Mutating a minibinder against a Gordonia cold shock domain protein

The target is a cold shock domain-containing protein from Gordonia, possibly just one domain of the full protein.

Target sequence: MPSTVGTVRVWHSEDGWGVLDSEATPGGAWAHFSEVVGDGFRSLTPGQEVEFEYEERAVDEYPYRANNIRGR

The starting binder is a helical miniprotein of 81 residues: MEKEEIVKKMREIMKDVKDDDFDEISALYEKNKEEIKELLAENKDYAQQFLKDNGQDVPVEKWSDNIIIGFLILFWRQVLR

Folding the sequences together gives this model.
Amino acid sequence: MPSTVGTVRVWHSEDGWGVLDSEATPGGAWAHFSEVVGDGFRSLTPGQEVEFEYEERAVDEYPYRANNIRGR
Amino acid sequence: MEKEEIVKKMREIMKDVKDDDFDEISALYEKNKEEIKELLAENKDYAQQFLKDNGQDVPVEKWSDNIIIGFLILFWRQVLR
């Protein structure tokens, strides 16, 4: 699964999901909190730099799904 | 303690799960939504603490479907697998 570096566009903390932006994922990548890896909180902050794997698997209007998401 | 009861029941509900794929777990949740919600309500202190230890501090009685699916993924990954 290919990986890329991007930023968090939006994070809906009480609903556990958000959208990531990168050059490799035009239109956005849908991100569920269960895919956030590491110790501590599985939440992200808008503007935060992240590394993530992606697949072309649309969720709502977002053409990509993010997996194995790591904050940088 | 409540952990042993929730583990036993969740293992039965999730017995056919092969991996932690979001779509697979989401489908399982939709099929078993009422039973899963009752089990979480009956064991809410354990469920609340488990998810808090995994980075979500939303009270269990306010969990959305996406949060519950996340609980199931993490529980299967860390406890059942």

The site on the target combines aromatic residues (Trp17, Trp30, His32 and Phe33) with Ser34, an acidic loop bearing Glu14 and Asp15, and the positive side chains of Arg42, Arg57 and Arg65. All structures and changes in binding described here are computed, and none has been checked by experiment. Each mutant is made from the current lead, initially the starting binder, and compared with it.

Binder Asn66, in the fourth helix, rests against target Asp15 and hydrogen-bonds through its backbone to target His32. What does Asn66 to Ser do?

It is predicted to boost binding, and this mutant becomes the current lead. Serine keeps the backbone bond and adds hydrogen bonds to His32 and the backbone of Asp15. Its short side chain probably places a hydroxyl just where these partners can reach it.

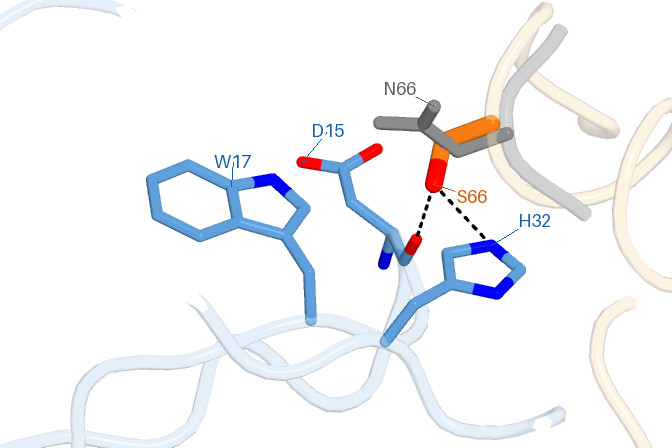
Asn66 to Ser beside target Asp15, Trp17 and His32, with the old side chain gray, the new one orange and target residues blue. Dashes in these pictures mark polar contacts in a single prediction; the text follows the consensus of the predictions, so the two can differ.

Binder Gln56 lies against target Phe33, Ser66 bonds to target Asp15 and His32, and Gly70 grazes target His32, Phe33 and Ser34. What follows from Gln56 to Met, Ser66 to Leu and Gly70 to Ile?

Together they are predicted to diminish binding sharply. The complex cannot be modelled reliably, so the new contacts are unknown. Losing the serine hydroxyl and crowding the space beside glycine are both plausible causes.

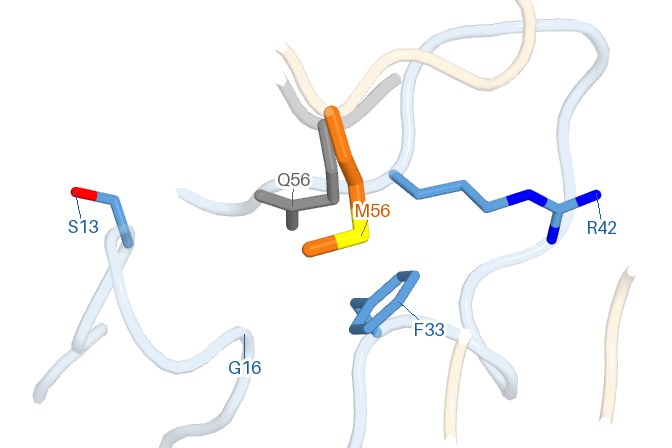
Gln56 to Met, overlaid on the current lead's pose, near target Phe33 and Arg42.

Binder Asp21 forms a salt bridge with target Arg57, Leu51 touches target Phe33, and Arg77 bonds to the backbone of target Ser34, close to the like charge of target Arg42. How do Asp21 to Ala, Leu51 to Val and Arg77 to Glu fare?

Predicted binding is greatly diminished. None of the new residues holds a lasting contact, so the glutamate gains no pairing with Arg42. Any of the lost interactions could contribute.

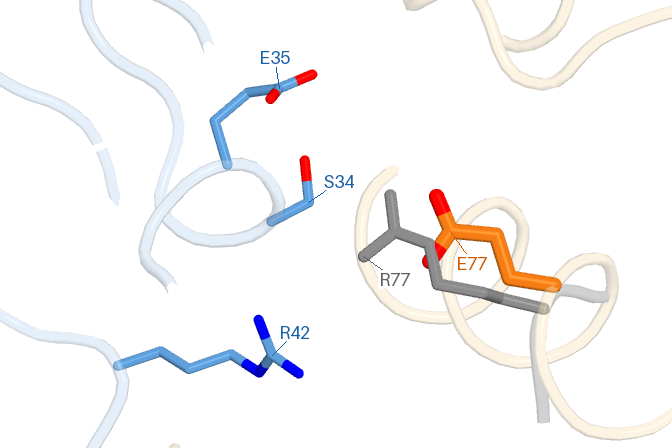
Arg77 to Glu with target Ser34, Glu35 and Arg42.

Binder Ser26 has no stable target contact, Val58 meets target Glu14, and Ile67 meets target Glu14, Asp15 and Phe33. What comes of Ser26 to Leu, Val58 to Ile and Ile67 to Leu?

Predicted binding is essentially unchanged, and the current lead stays. Leu26 finds no partner, Ile58 still meets Glu14, and Leu67 keeps Asp15 and Phe33. The similar side chains at 58 and 67 seem to preserve most of the packing.

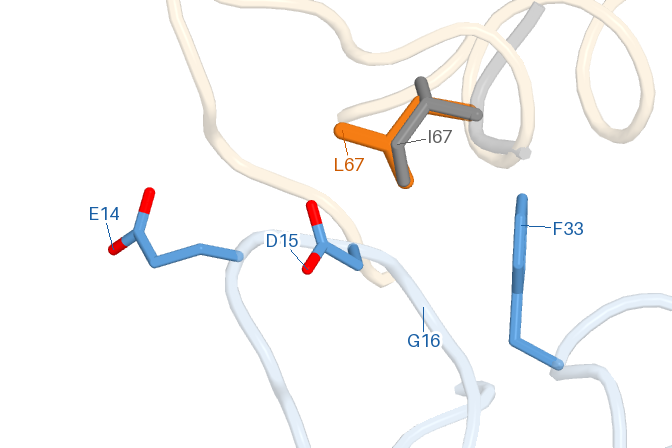
Ile67 to Leu among target Glu14, Asp15, Gly16 and Phe33.

Binder Met1 and Asn43 lie in loops without lasting target contacts, while Asn54, in the third helix, brushes target Gly40 and Arg42. What happens with Met1 to Asn, Asn43 to Tyr and Asn54 to Ser?

The set is predicted to boost binding, and all three are carried forward. The backbone of Ser54 hydrogen-bonds to that of Arg42, Asn1 and Tyr43 stay unengaged, and binder Val58 loses its packing against target Glu14. The backbone bond may help, but no single mutation can take the credit.

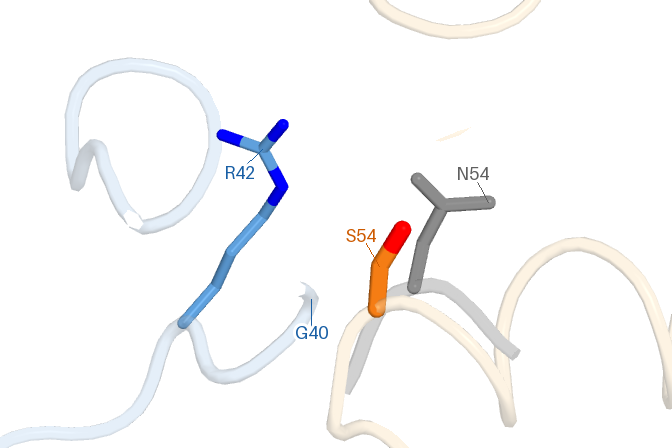
Asn54 to Ser beside target Gly40 and Arg42.

Binder Asp23 forms salt bridges with target Arg57 and Arg65, Asp53 has no regular partner, and Ser64 hydrogen-bonds to target Asp15. What is the effect of Asp23 to Glu, Asp53 to His and Ser64 to His?

They are predicted to diminish binding severely. Yet Glu23 keeps the salt bridges, His64 still bonds to Asp15, His53 skims target Gly40 and Phe41, and binder Phe22 gains contact with target Arg65. Binder Ser66 does lose its side-chain bond to target His32, which may matter, but the contacts hardly explain so large a drop.

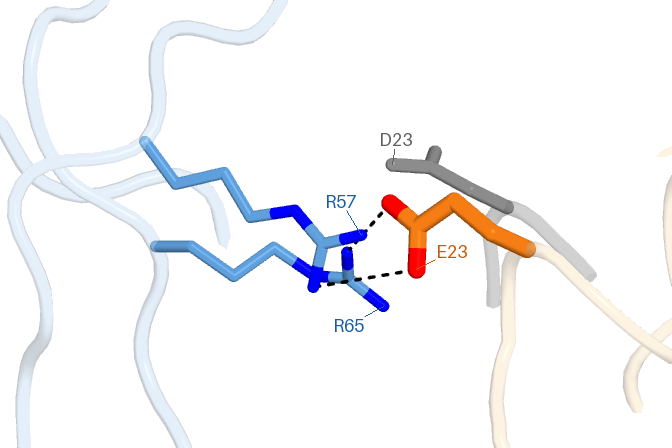
Asp23 to Glu with target Arg57 and Arg65.

Binder Ser54 and Arg77 bond to the target backbone at Arg42 and Ser34 respectively, and Gln56 leans on target Phe33. What do Ser54 to Leu, Gln56 to Trp and Arg77 to Leu bring?

Modelled binding is much diminished. The leucines lose those hydrogen bonds, and Trp56 lies against target Ser13, Glu14 and Gly16 instead of Phe33. Binder Leu51 also parts from Phe33, and binder Ile67 from Glu14, suggesting that the combination unsettles a broad area.

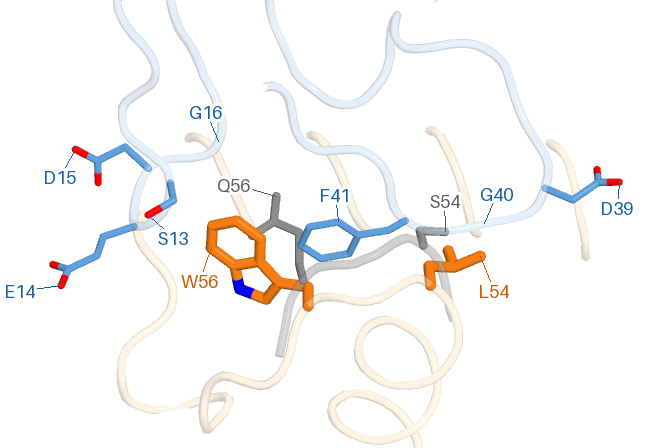
Gln56 to Trp and Ser54 to Leu, with target Ser13 through Gly16 and Asp39 through Phe41.

Binder Asp53 makes no lasting contact, Ser66 bonds to target Asp15 and His32, and Gly70 sits lightly against target His32 through Ser34. What about Asp53 to Leu, Ser66 to Thr and Gly70 to Leu?

These are predicted to diminish binding greatly, and no dependable bound arrangement emerges. Threonine retains a hydroxyl, so its extra methyl or the bulk at position 70 may be responsible, though neither is tested alone.

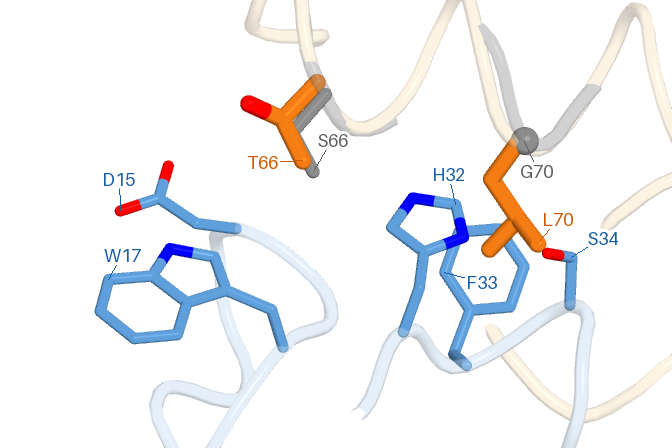
Ser66 to Thr and Gly70 to Leu, overlaid on the current lead's pose, near target Asp15, His32, Phe33 and Ser34.

Binder Asp21 pairs with target Arg57, Ser54 bonds to the backbone of target Arg42, and Gln56 touches target Phe33. How does the binder respond to Asp21 to Lys, Ser54 to Asn and Gln56 to Leu?

The mutations are predicted to diminish binding. Asn54 still bonds to Arg42 and Leu56 still touches Phe33, but the salt bridge disappears and binder Ile67 leaves target Glu14. Reversing the charge beside Arg57 is a possible contributor.

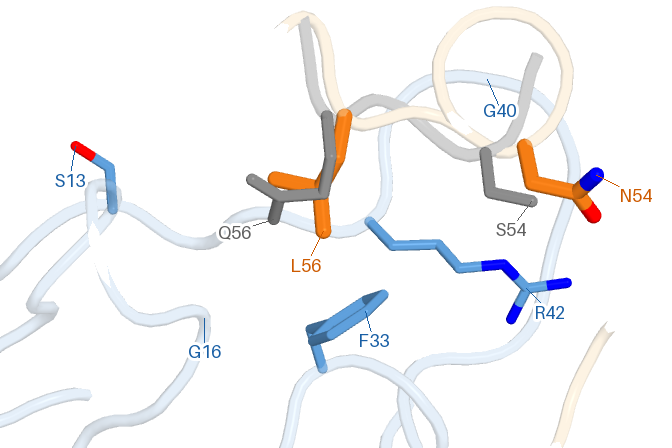
Gln56 to Leu and Ser54 to Asn near target Phe33, Gly40 and Arg42.

Binder Ala27 has no settled contact, Ser54 bonds to target Arg42, and Ser66 to target Asp15 and His32. What results from Ala27 to Lys, Ser54 to Asn and Ser66 to Asn?

Computed binding is diminished. Asn54 only brushes the target, and Asn66 lacks the serine's side-chain bonds, although binder Val58 regains target Glu14. The loss at 66 is a likely cause, since it undoes the first mutant's gain.

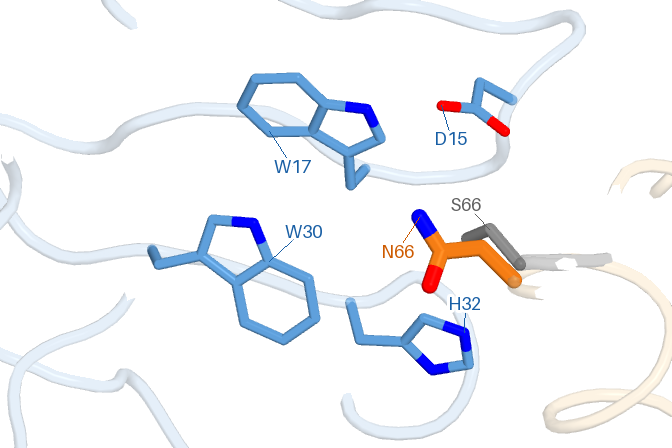
Ser66 to Asn with target Asp15, Trp17, Trp30 and His32.

Binder Ser54 shares a backbone hydrogen bond with target Arg42. What does Ser54 to Asn do by itself?

It is predicted to leave binding about level, so serine stays. Asn54 also bonds to Arg42 through its backbone, which probably explains why either residue serves. Serine alone is therefore unlikely to account for the earlier gain with Asn1 and Tyr43, which the contacts leave unexplained.

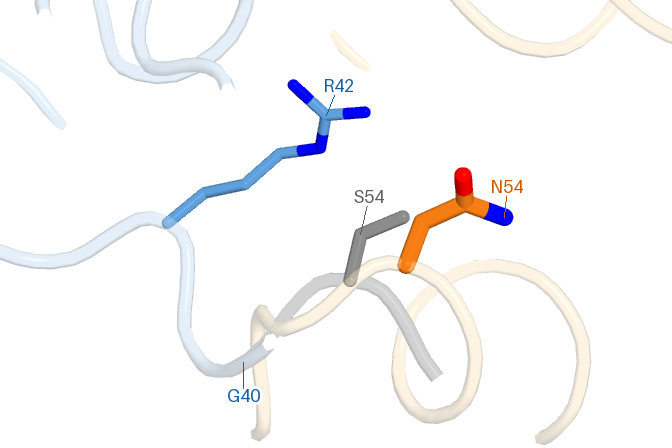
Ser54 to Asn next to target Gly40 and Arg42.

Binder Asp23, in the second helix, pairs with target Arg57 and Arg65. How does Asp23 to Tyr turn out?

This mutation is predicted to diminish binding. Tyrosine lies against Arg57 and hydrogen-bonds to Arg65, while binder Phe22 and Val58 gain packing with target Arg65 and Glu14 respectively. These additions apparently cannot replace a negative charge beside the arginines.

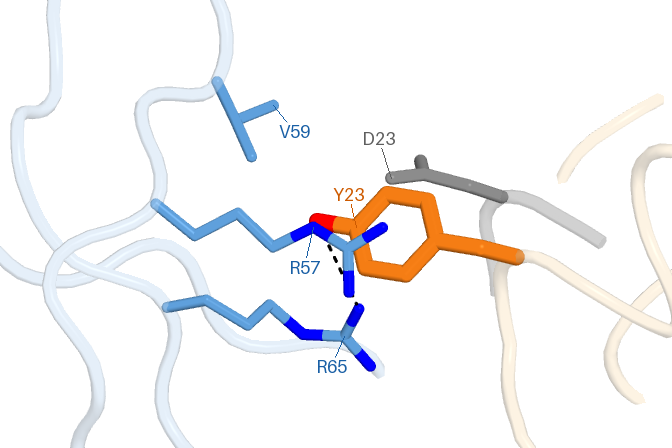
Asp23 to Tyr with target Arg57, Val59 and Arg65.

Binder Asp21 pairs with target Arg57, Ser54 bonds to target Arg42, and Ser66 to target Asp15 and His32. What if Asp21 to Lys, Ser54 to Asn and Ser66 to Asn are combined?

Predicted binding is diminished. Lys21 has no partner, Asn54 makes only glancing contact, and Asn66 keeps just its backbone bond to His32, while binder Val58 returns to target Glu14. Since Asn54 was neutral alone, positions 21 and 66 are the likelier causes.

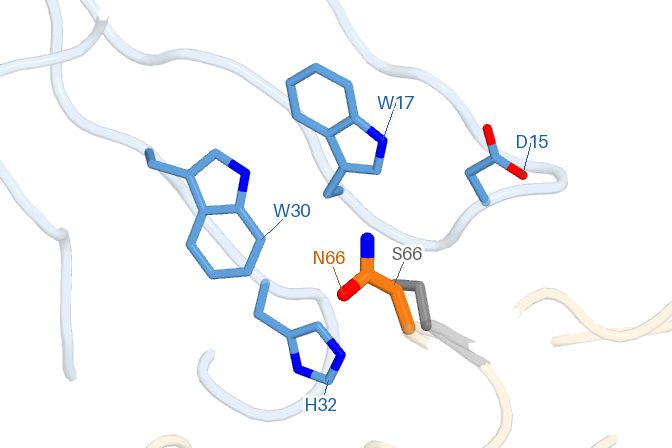
Ser66 to Asn amid target Asp15, Trp17, Trp30 and His32.

Binder Asp21 pairs with target Arg57, Phe22 nestles against target Trp30 and His32, and Gly70 skims target His32 through Ser34. Where do Asp21 to Trp, Phe22 to Ser and Gly70 to Tyr take the design?

They are predicted to diminish binding drastically, leaving no trustworthy model of the complex. Lost charge and aromatic packing may both matter. Every mutant replacing Gly70 has ended this way, which suggests little room there, although each carried other mutations.

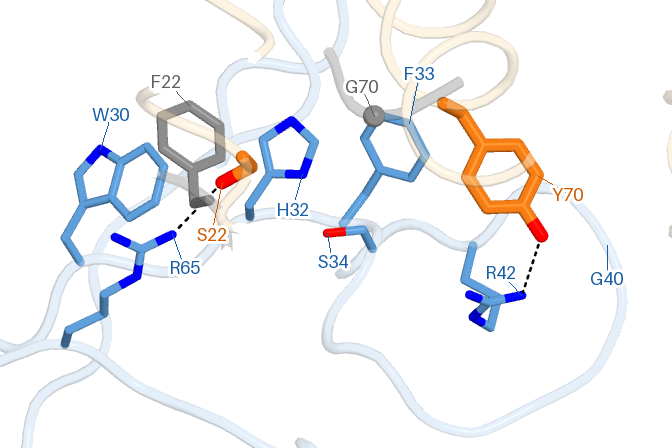
Phe22 to Ser and Gly70 to Tyr, overlaid on the current lead's pose, near target Trp30, His32, Phe33 and Ser34.

Binder Lys8 has no persistent contact, Gln56 rests on target Phe33, and Val58 just reaches target Glu14. What do Lys8 to Glu, Gln56 to Ile and Val58 to Ile do?

They are predicted to boost binding, giving a new current lead. Ile56 lies against Phe33, Ile58 settles against Glu14, and Glu8 remains unengaged. Isoleucine's branched, nonpolar shape may suit the Phe33 ring. Ile58 also appeared in a neutral mutant, which points tentatively to position 56 without isolating it.

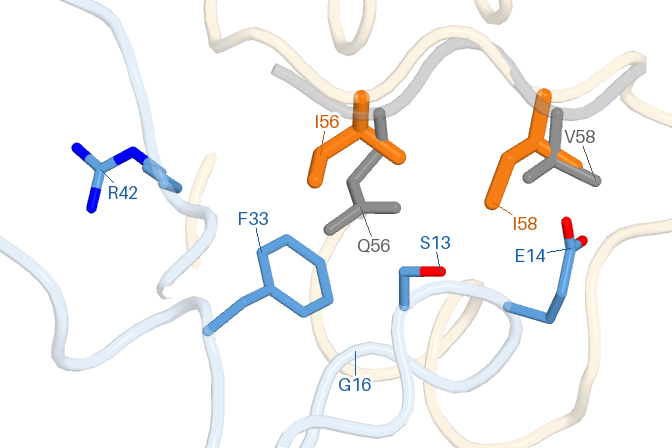
Gln56 to Ile and Val58 to Ile near target Glu14, Phe33 and Arg42.

Binder Glu38 lacks a stable contact, Ser54 bonds to and rests against target Arg42, and Gln78 grazes that same arginine. What follows from Glu38 to Lys, Ser54 to Asn and Gln78 to Glu?

Predicted binding barely moves, and the mutations are not kept. Asn54 adds a hydrogen bond to Arg42, Glu78 forms a salt bridge with it, and Lys38 stays free. Binder Leu51 loses target Phe33, perhaps offsetting these additions.

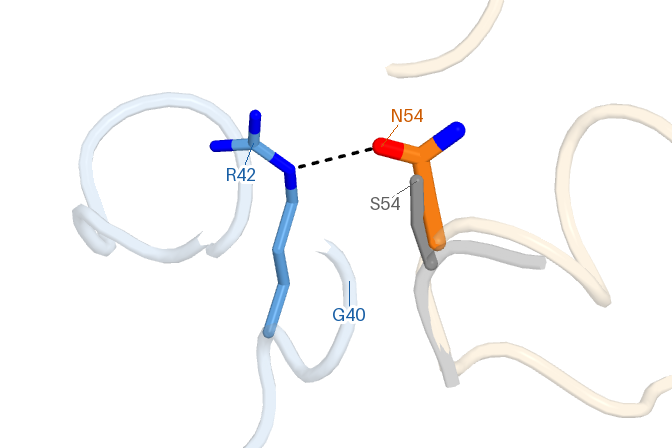
Ser54 to Asn alongside target Gly40 and Arg42.

Binder Ser54 engages target Arg42, Ile56 lies on target Phe33, and Ser66 bonds to target Asp15 and His32. How do Ser54 to Asn, Ile56 to Leu and Ser66 to Asn fare?

The combination is predicted to diminish binding steeply. Asn54 adds a bond to Arg42 and Leu56 still meets Phe33, but the hydroxyl bonds at 66 vanish, as does the salt bridge from binder Asp21 to target Arg57. Those losses probably contribute, and leucine may fit less well than isoleucine.

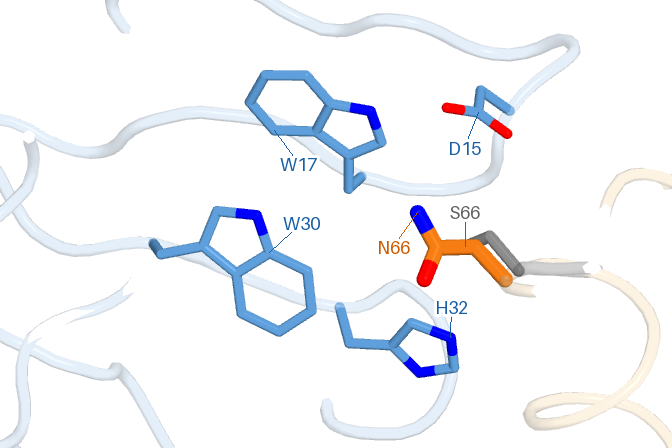
Ser66 to Asn near target Asp15, Trp17, Trp30 and His32.

The best design overall carries Met1 to Asn, Lys8 to Glu, Asn43 to Tyr, Asn54 to Ser, Gln56 to Ile, Val58 to Ile and Asn66 to Ser. Together these are predicted to boost binding greatly over the start, with a confidently modelled interface.

Final sequence: NEKEEIVEKMREIMKDVKDDDFDEISALYEKNKEEIKELLAEYKDYAQQFLKDSGIDIPVEKWSDSIIIGFLILFWRQVLR

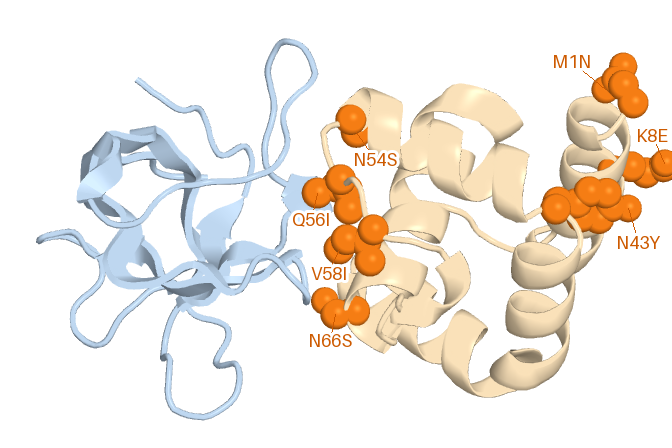
The final complex, with the target pale blue, the binder pale orange and side chains that differ from the start as orange spheres.

Against this target, the predictions favor a small hydroxyl side chain at binder position 66, where serine bonds to target Asp15 and His32 and provides the only gain traced to a single mutation. They favor nonpolar packing around target Phe33 from binder Leu51, Ile56 and Ile67, with Ile58 against target Glu14 and aromatic Phe22 against target Trp30 and His32. Aspartates at binder positions 21 and 23 complement the patch formed by target Arg57 and Arg65, with the clearer evidence at 23. Binder Ile73, Leu74 and Arg77 hold target Ser34, while position 54 meets target Arg42 through its backbone and accepts serine or asparagine.

The predictions disfavor returning binder position 66 to asparagine or trading the charge at 23 for tyrosine. Less certainly, because the mutations came in groups, they disfavor bulk in place of binder Gly70, tryptophan or leucine at 56, and removal of binder Asp21 or Arg77. Extra polar contacts with target Arg42 bring no evident predicted gain.